# A helical minibinder on the end of a tetratricopeptide repeat protein

The binder covered the C-terminal helices of a tetratricopeptide repeat protein from Nostocaceae, along with the tryptophan-bearing tail beyond them. This surface combined leucine, isoleucine and tyrosine side chains with a border of glutamates and lysines. The 68-residue minibinder met it mainly through helices 1 and 3.

Target sequence, possibly one domain of the protein: ARDSLGDYQGAIEDYNQAIKLEPNNAYHYNNRGYSRYKLGDYKGATKDYNEAIELNCNDAIIFNNRAMAREKLNDNEGAIKDYNRAIQIKPNYANSYKNKGQLYYGLNNRQDAILNYEQAANLYLNQGDLEQYQKAINKLKKLESPWWRL

Starting binder: MESKKEKKKKLEKAFIELAGEVLAKEARGEKLSPKEIAELAKVTSKKYGVDAADLFFMAYYFLKRIRQ

Predicted complex (target, then binder):
Amino acid sequence: ARDSLGDYQGAIEDYNQAIKLEPNNAYHYNNRGYSRYKLGDYKGATKDYNEAIELNCNDAIIFNNRAMAREKLNDNEGAIKDYNRAIQIKPNYANSYKNKGQLYYGLNNRQDAILNYEQAANLYLNQGDLEQYQKAINKLKKLESPWWRL
Amino acid sequence: MESKKEKKKKLEKAFIELAGEVLAKEARGEKLSPKEIAELAKVTSKKYGVDAADLFFMAYYFLKRIRQ
Repeated sequence: ARDSLGDYQGAIEDYNQAIKLEPNNAYHYNNRGYSRYKLGDYKGATKDYNEAIELNCNDAIIFNNRAMAREKLNDNEGAIKDYNRAIQIKPNYANSYKNKGQLYYGLNNRQDAILNYEQAANLYLNQGDLEQYQKAINKLKKLESPWWRL
Repeated sequence: MESKKEKKKKLEKAFIELAGEVLAKEARGEKLSPKEIAELAKVTSKKYGVDAADLFFMAYYFLKRIRQ
């Protein structure tokens, strides 16, 4: 696929052909959905992620990706449900907690943003991902600044 | 002028050193207060040339995690 080079339209064309040859391969739909998402086609991305899930893909990443697309479509309730499903499938999938935290932050739900960013931070630290740990801590710092007096 | 990537690397190294010191003190039964963590972060931040507040928050949440 051409998506690693930033040619998302070409990648979609490649996945169209792959789907013709292998119409029951969930990952072709997931990968086309990702390319559509990167081009801003969030409705098309969601339809592809739906198909990937319907083909019995029980992959936390696909649910996380659909949640991200739903968030862009202002379906925040649907996004939260999909993030929760990703977490149910893979409880140590830090990205879904981070993305939930970011969604709650954008909704001005400070308490739930903190809870989810803390969980993401804990998981990133346990997994040795210090870059993502730093990013999560930066979000927590912003959310907790009013009580911080040092 | 330091790049964003260079700043991240310095902060990671500073955090690894400070986390080790915090773990050692915690293992000896020392009950570190936020003020004591801040003092340790000031010393380590000067050593690595990093922002003390950033380092403090990383160490503070690290300690909060290990106490759970």

All structures and binding outcomes here came from a predictive model, and none was measured. Each mutant was compared with the parent, the best design up to that point. Mutations always belonged to the binder, and every residue numbered above 100 belonged to the target.

## Helix 3 and the target's tail

The first mutant combined F56N and Y61F. The binder's Phe56 had rested on the target's Trp148 and Leu150, while Tyr61 lay against Glu118, Ile137 and Leu140 and hydrogen-bonded to Glu144. Predicted binding was much weaker, and the model could not place the mutant reliably. Losing either the ring at 56 or the hydroxyl at 61 could have been responsible.

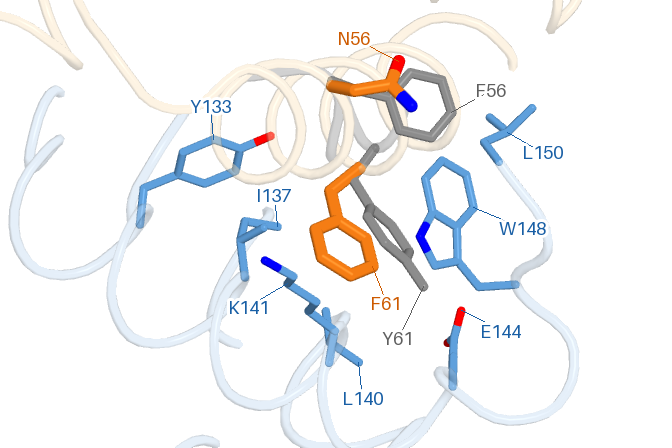
Y61F and F56N, laid onto the parent's pose, near Ile137, Glu144 and Trp148, with old side chains gray, new ones orange and target residues blue. Here and below, any dashes link polar atoms that lie close in one sampled model; the text counts only contacts that most of the models share.

L11Y, E12N, F56A and F57V came together. Leu11 had touched Gln134, Glu12 had touched Leu130, and the phenylalanines shared Trp148, with Phe56 also reaching Leu150 and Phe57 reaching Lys141. This mutant came out behind in the prediction, with an uncertain pose. Shrinking both rings probably removed hydrophobic cover from the tail, though the helix 1 mutations may have contributed.

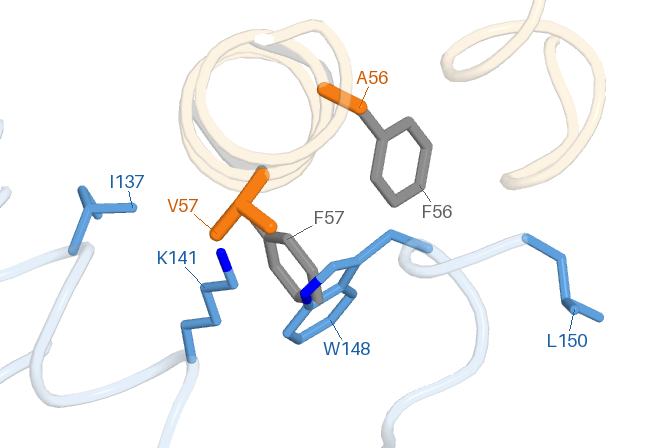
F57V and F56A beside the target's Lys141, Trp148 and Leu150.

P34H and Y60G changed a proline in helix 2 with no regular target contact and a tyrosine that grazed Trp147. Predicted binding weakened, and no dependable pose emerged. So little contact hardly explained this, but glycine may have destabilized helix 3.

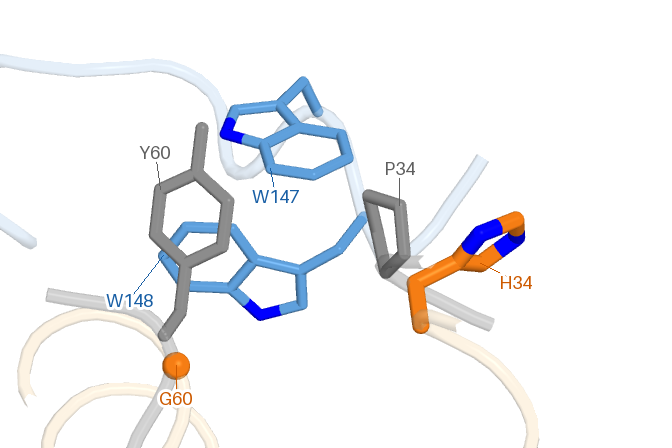
P34H and Y60G, with the target's Trp147 and Trp148.

## Helix 1 and the stretch around Leu130

K8H was paired with F62V. Lys8 had formed a salt bridge with Glu131 while sitting near the like charge of Lys135. Phe62 had leaned on Leu125 and made a backbone hydrogen bond with Tyr133. The pair fell behind the parent in the prediction and left the binder's position unresolved. Valine, smaller and less suited to a helix, was a plausible cause, but its effect could not be separated from that of histidine.

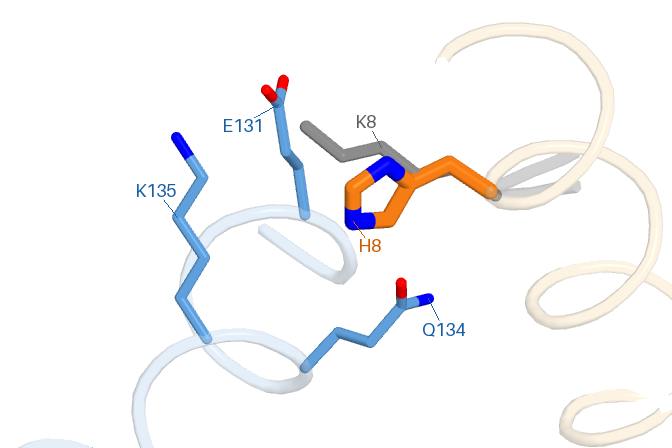
K8H beside the target's Glu131, Gln134 and Lys135.

E12Q alone altered the glutamate lying against Leu130. Predicted binding was much stronger, and this mutant became the parent. Gln12 kept the Leu130 contact, and Lys42 in helix 2 now reached Leu150. Glutamine preserved the side chain's length without its charge, which probably suited a place beside a leucine and near the acidic Glu131.

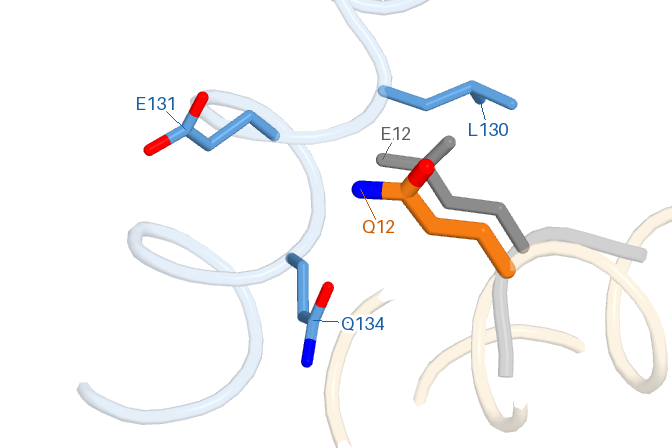
E12Q with the target's Leu130, Glu131 and Gln134.

## The end of helix 3 and the face around Tyr133

K64L replaced a lysine that lay along Glu118 and formed a salt bridge with it. The mutant came out far behind in the prediction, without a trustworthy pose. Leucine could offer packing but no countercharge, so the ion pair was probably important.

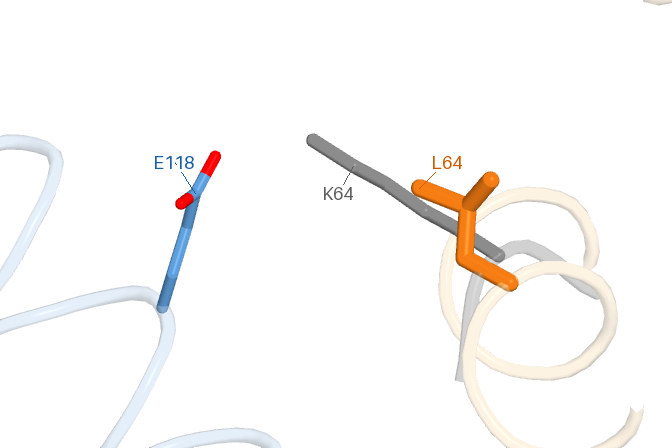
K64L opposite the target's Glu118.

L11I, A53G, Y61L and K64L were then combined. Leu11 had met Gln134, Ala53 had brushed Lys141 and Leu150, Tyr61 had spanned Glu118, Ile137, Leu140 and Glu144, and Lys64 had paired with Glu118. Predicted binding dropped sharply, and the placement was doubtful. K64L had done as much alone, so little could be inferred about the others.

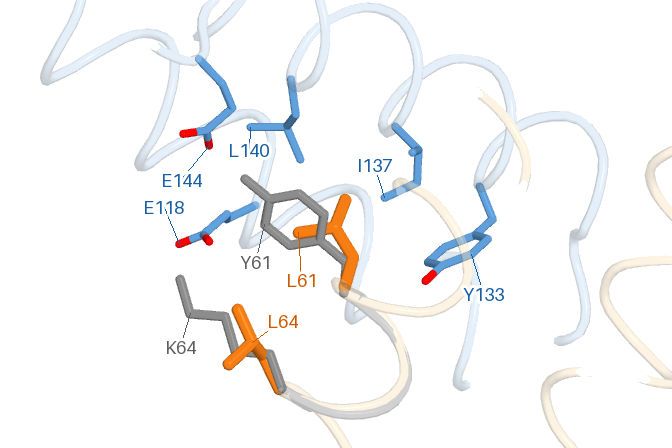
Y61L and K64L, laid onto the parent's pose, near Glu118, Ile137 and Glu144.

F15P and F62Y changed the ring covering Leu125, Leu130 and Tyr133 and the residue with a backbone hydrogen bond to Tyr133. Much weaker binding was predicted, with no settled arrangement. Proline would remove a broad hydrophobic contact and probably distort helix 1, which obscured any effect of the added hydroxyl at 62.

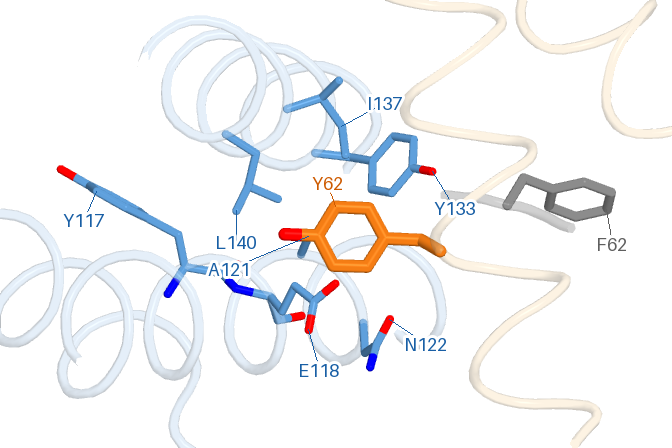
F62Y, laid onto the parent's pose, near Ala121, Asn122 and Tyr133.

Another mutant carried A38Q, M58R, Y61R and R65T. Ala38 had skimmed Leu150, and Arg65 had touched Asn122. Met58 had nestled against Tyr133, Gln134 and Ile137, with a backbone hydrogen bond to Tyr133, and Tyr61 had covered Ile137 and Leu140 between Glu118 and Glu144. The prediction put it far behind and gave no reliable pose. Two arginines on the hydrophobic patch around Ile137 were the likeliest burden, since burying charge is costly.

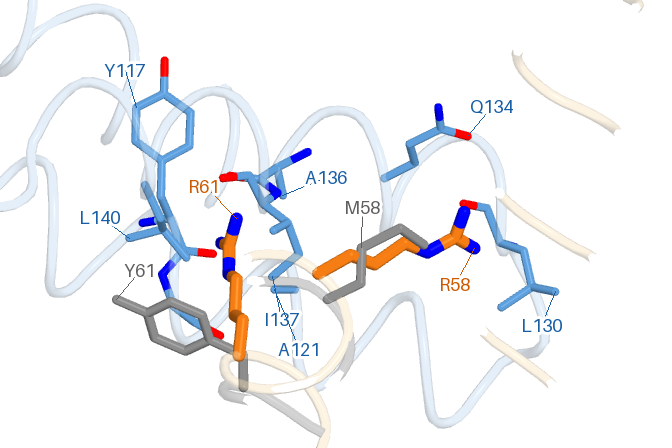
Y61R and M58R, laid onto the parent's pose, near Gln134, Ile137 and Leu140.

F62H was tested alone, at the residue sharing a backbone hydrogen bond with Tyr133. Predicted binding was far weaker, and the complex was poorly defined. A backbone bond did not directly account for this side-chain preference. Phenylalanine may have supplied nonpolar bulk near Leu125, or within the binder, that the smaller, polar histidine could not.

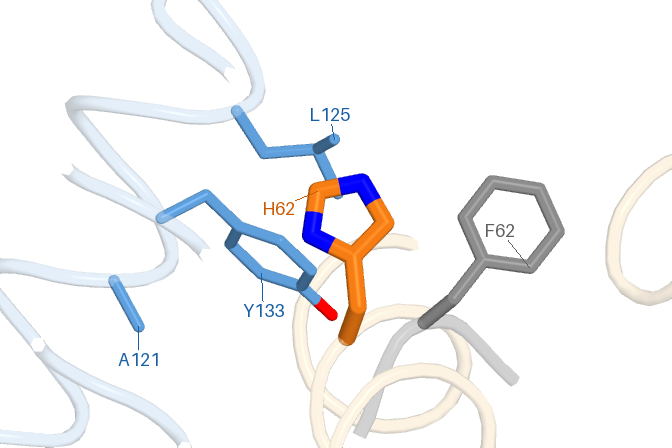
F62H near the target's Ala121, Leu125 and Tyr133.

Q68L changed the binder's terminal residue, which only brushed Asn122. It came out far behind in the prediction. Leu68 found no lasting partner, Arg65 gained contact with Leu125, and Lys42 lost Leu150. These small shifts did not explain so large a decline.

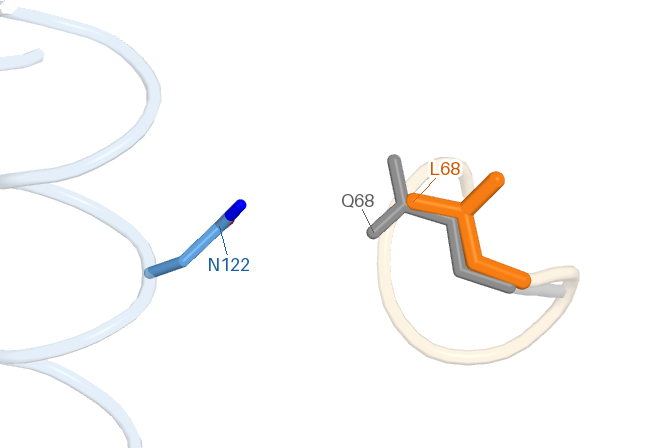
Q68L near the target's Asn122.

## The borders of the interface

Q12N and A53L altered the glutamine on Leu130 and the alanine just within reach of Lys141 and Leu150. Predicted binding was weaker. Asn12 still touched Leu130 and added a hydrogen bond to Gln134, Leu53 lay against Lys141, and Lys42 left Leu150. The shorter amide may have fitted less well, or leucine may have suited its charged surroundings poorly.

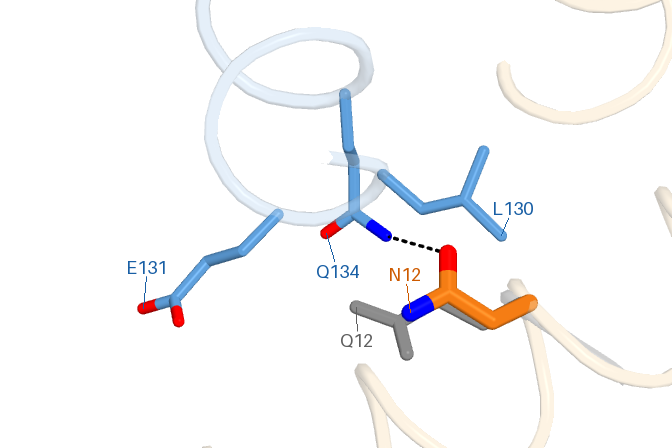
Q12N beside the target's Leu130, Glu131 and Gln134.

K42I replaced the helix 2 lysine resting on Leu150. The result was much weaker predicted binding. Ile42 made no persistent target contact, while Tyr61 added packing against Glu144. The contacts offered little explanation, although a branched, nonpolar residue might have disturbed the binder's own helix.

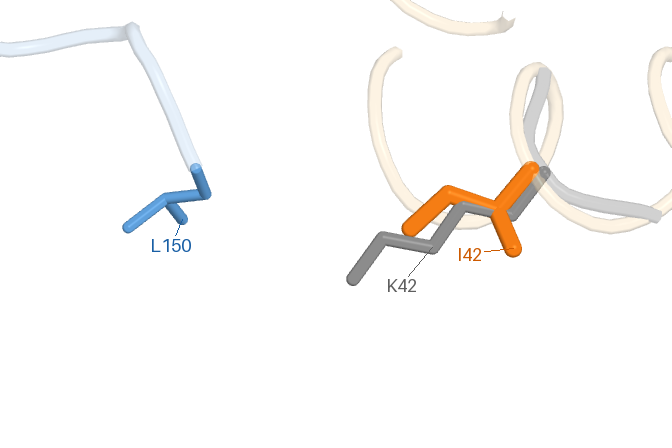
K42I near the target's Leu150.

L11I, A52S, A53D and R65L were introduced together. Leu11 had packed against Gln134 and Arg65 against Asn122, while both alanines grazed Leu150 and Ala53 also grazed Lys141. Predicted binding was essentially unchanged, and the parent was retained. Asp53 formed a salt bridge with Arg149, and Leu65 touched both Asn122 and Leu125. However, Ile11 drew back from Gln134, Ser52 had no steady partner, and Lys42 lost Leu150, so gains and losses may have cancelled.

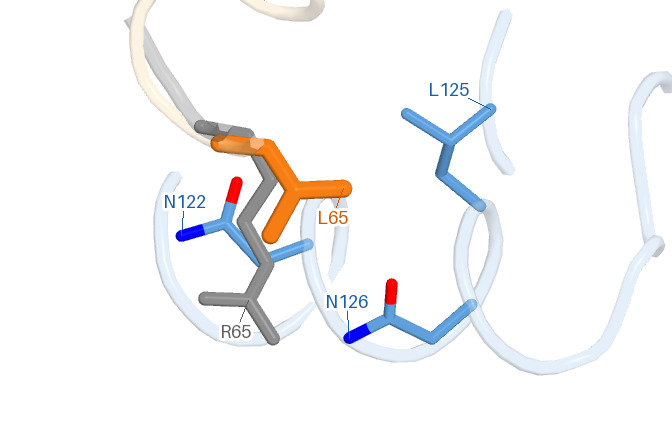
R65L with the target's Asn122, Leu125 and Asn126.

F15K, D54A, F56R and F62Y were also combined. Phe15 had covered Leu125, Leu130 and Tyr133, Asp54 had paired with Lys141, Phe56 had touched Leu150, and Phe62 had made its backbone bond with Tyr133. The mutant trailed far behind in the prediction, its pose uncertain. Putting charges on hydrophobic contacts while deleting a salt bridge offered several possible causes.

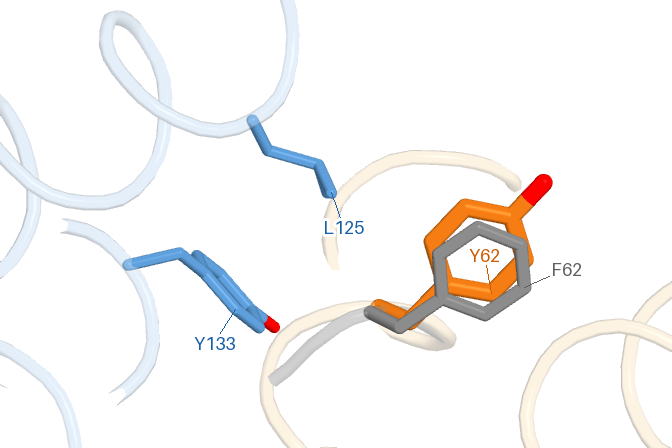
F62Y, laid onto the parent's pose, beside Leu125 and Tyr133.

K8S and A53E changed the lysine paired with Glu131 and the alanine at the edge of Lys141 and Leu150. Predicted binding was stronger, and both mutations passed into the new parent. Ser8 hydrogen-bonded to Gln134. Glu53 lay against Lys141, Trp148 and Arg149 and formed a salt bridge with Arg149. A long acidic side chain plausibly suited this basic corner, though serine may have shared the credit. Lys42 again lost Leu150, suggesting that this contact was dispensable.

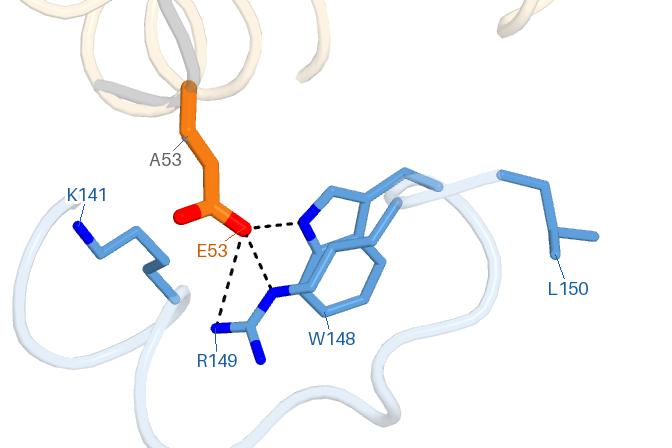
A53E among the target's Lys141, Trp148, Arg149 and Leu150.

A38R, F57W, Y60K and R65F were made on that parent. Ala38 had no regular contact, Phe57 touched Lys141, Glu144 and Trp148, and Tyr60 rested on Trp147. Arg65 lay against Asn122 and hydrogen-bonded to Asn126. The mutant came out ahead in the prediction, and all four mutations were kept.

Phe65 spread across Ala121, Asn122, Leu125 and Tyr133, Trp57 lay on Lys141 and Glu144, and Tyr61 gained a hydrogen bond to Glu118. Arg38 and Lys60 found no stable partners. Packing was lost between Glu53 and Lys141, Phe56 and Trp148, and Lys64 and Glu118, although the Lys64 salt bridge survived. Broader hydrophobic coverage by Phe65 was an attractive explanation, but it was never tested alone.

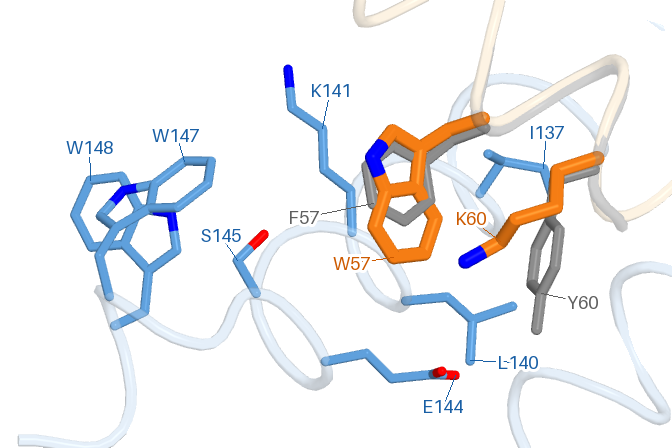
F57W and Y60K near the target's Lys141, Glu144, Trp147 and Trp148.

## What the target surface asked of a binder

That mutant was the best design overall, carrying K8S, E12Q, A38R, A53E, F57W, Y60K and R65F. Its predicted binding was much stronger than the starting design's, and its interface was modelled with confidence.

Final binder: MESKKEKSKKLQKAFIELAGEVLAKEARGEKLSPKEIRELAKVTSKKYGVDAEDLFWMAKYFLKFIRQ

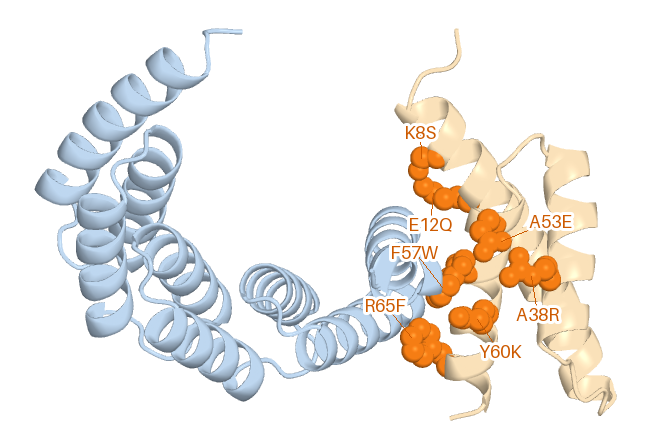
The final complex, with the target pale blue, the binder pale orange and side chains that differ from the start as orange spheres.

The predictions favored a nonpolar center, with the binder's Phe15, Ile16, Met58, Phe62 and Phe65 covering the target's Leu125, Leu130, Tyr133 and Ile137. Tyr61 suited the boundary, setting its ring on Ile137 and Leu140 while hydrogen-bonding to Glu118 and Glu144. A large aromatic residue at 57 covered Lys141 and Glu144.

Around this center, they favored neutral glutamine at 12 and lysine at 64 opposite Glu118, both supported by single mutations. Asp54 paired with Lys141, and Ser8 and Leu11 met Gln134. Glutamate at 53 had less direct support, since its Arg149 salt bridge was not among the final design's main contacts.

The predictions argued against histidine at 62 and leucine at 64 and, less directly, against charges in the hydrophobic center, smaller residues at 56 and 57, and proline or glycine within the contacting helices. Added hydrophobicity was favored only selectively: isoleucine at 42 and leucine at 68 found no lasting target contact, and each sharply weakened predicted binding.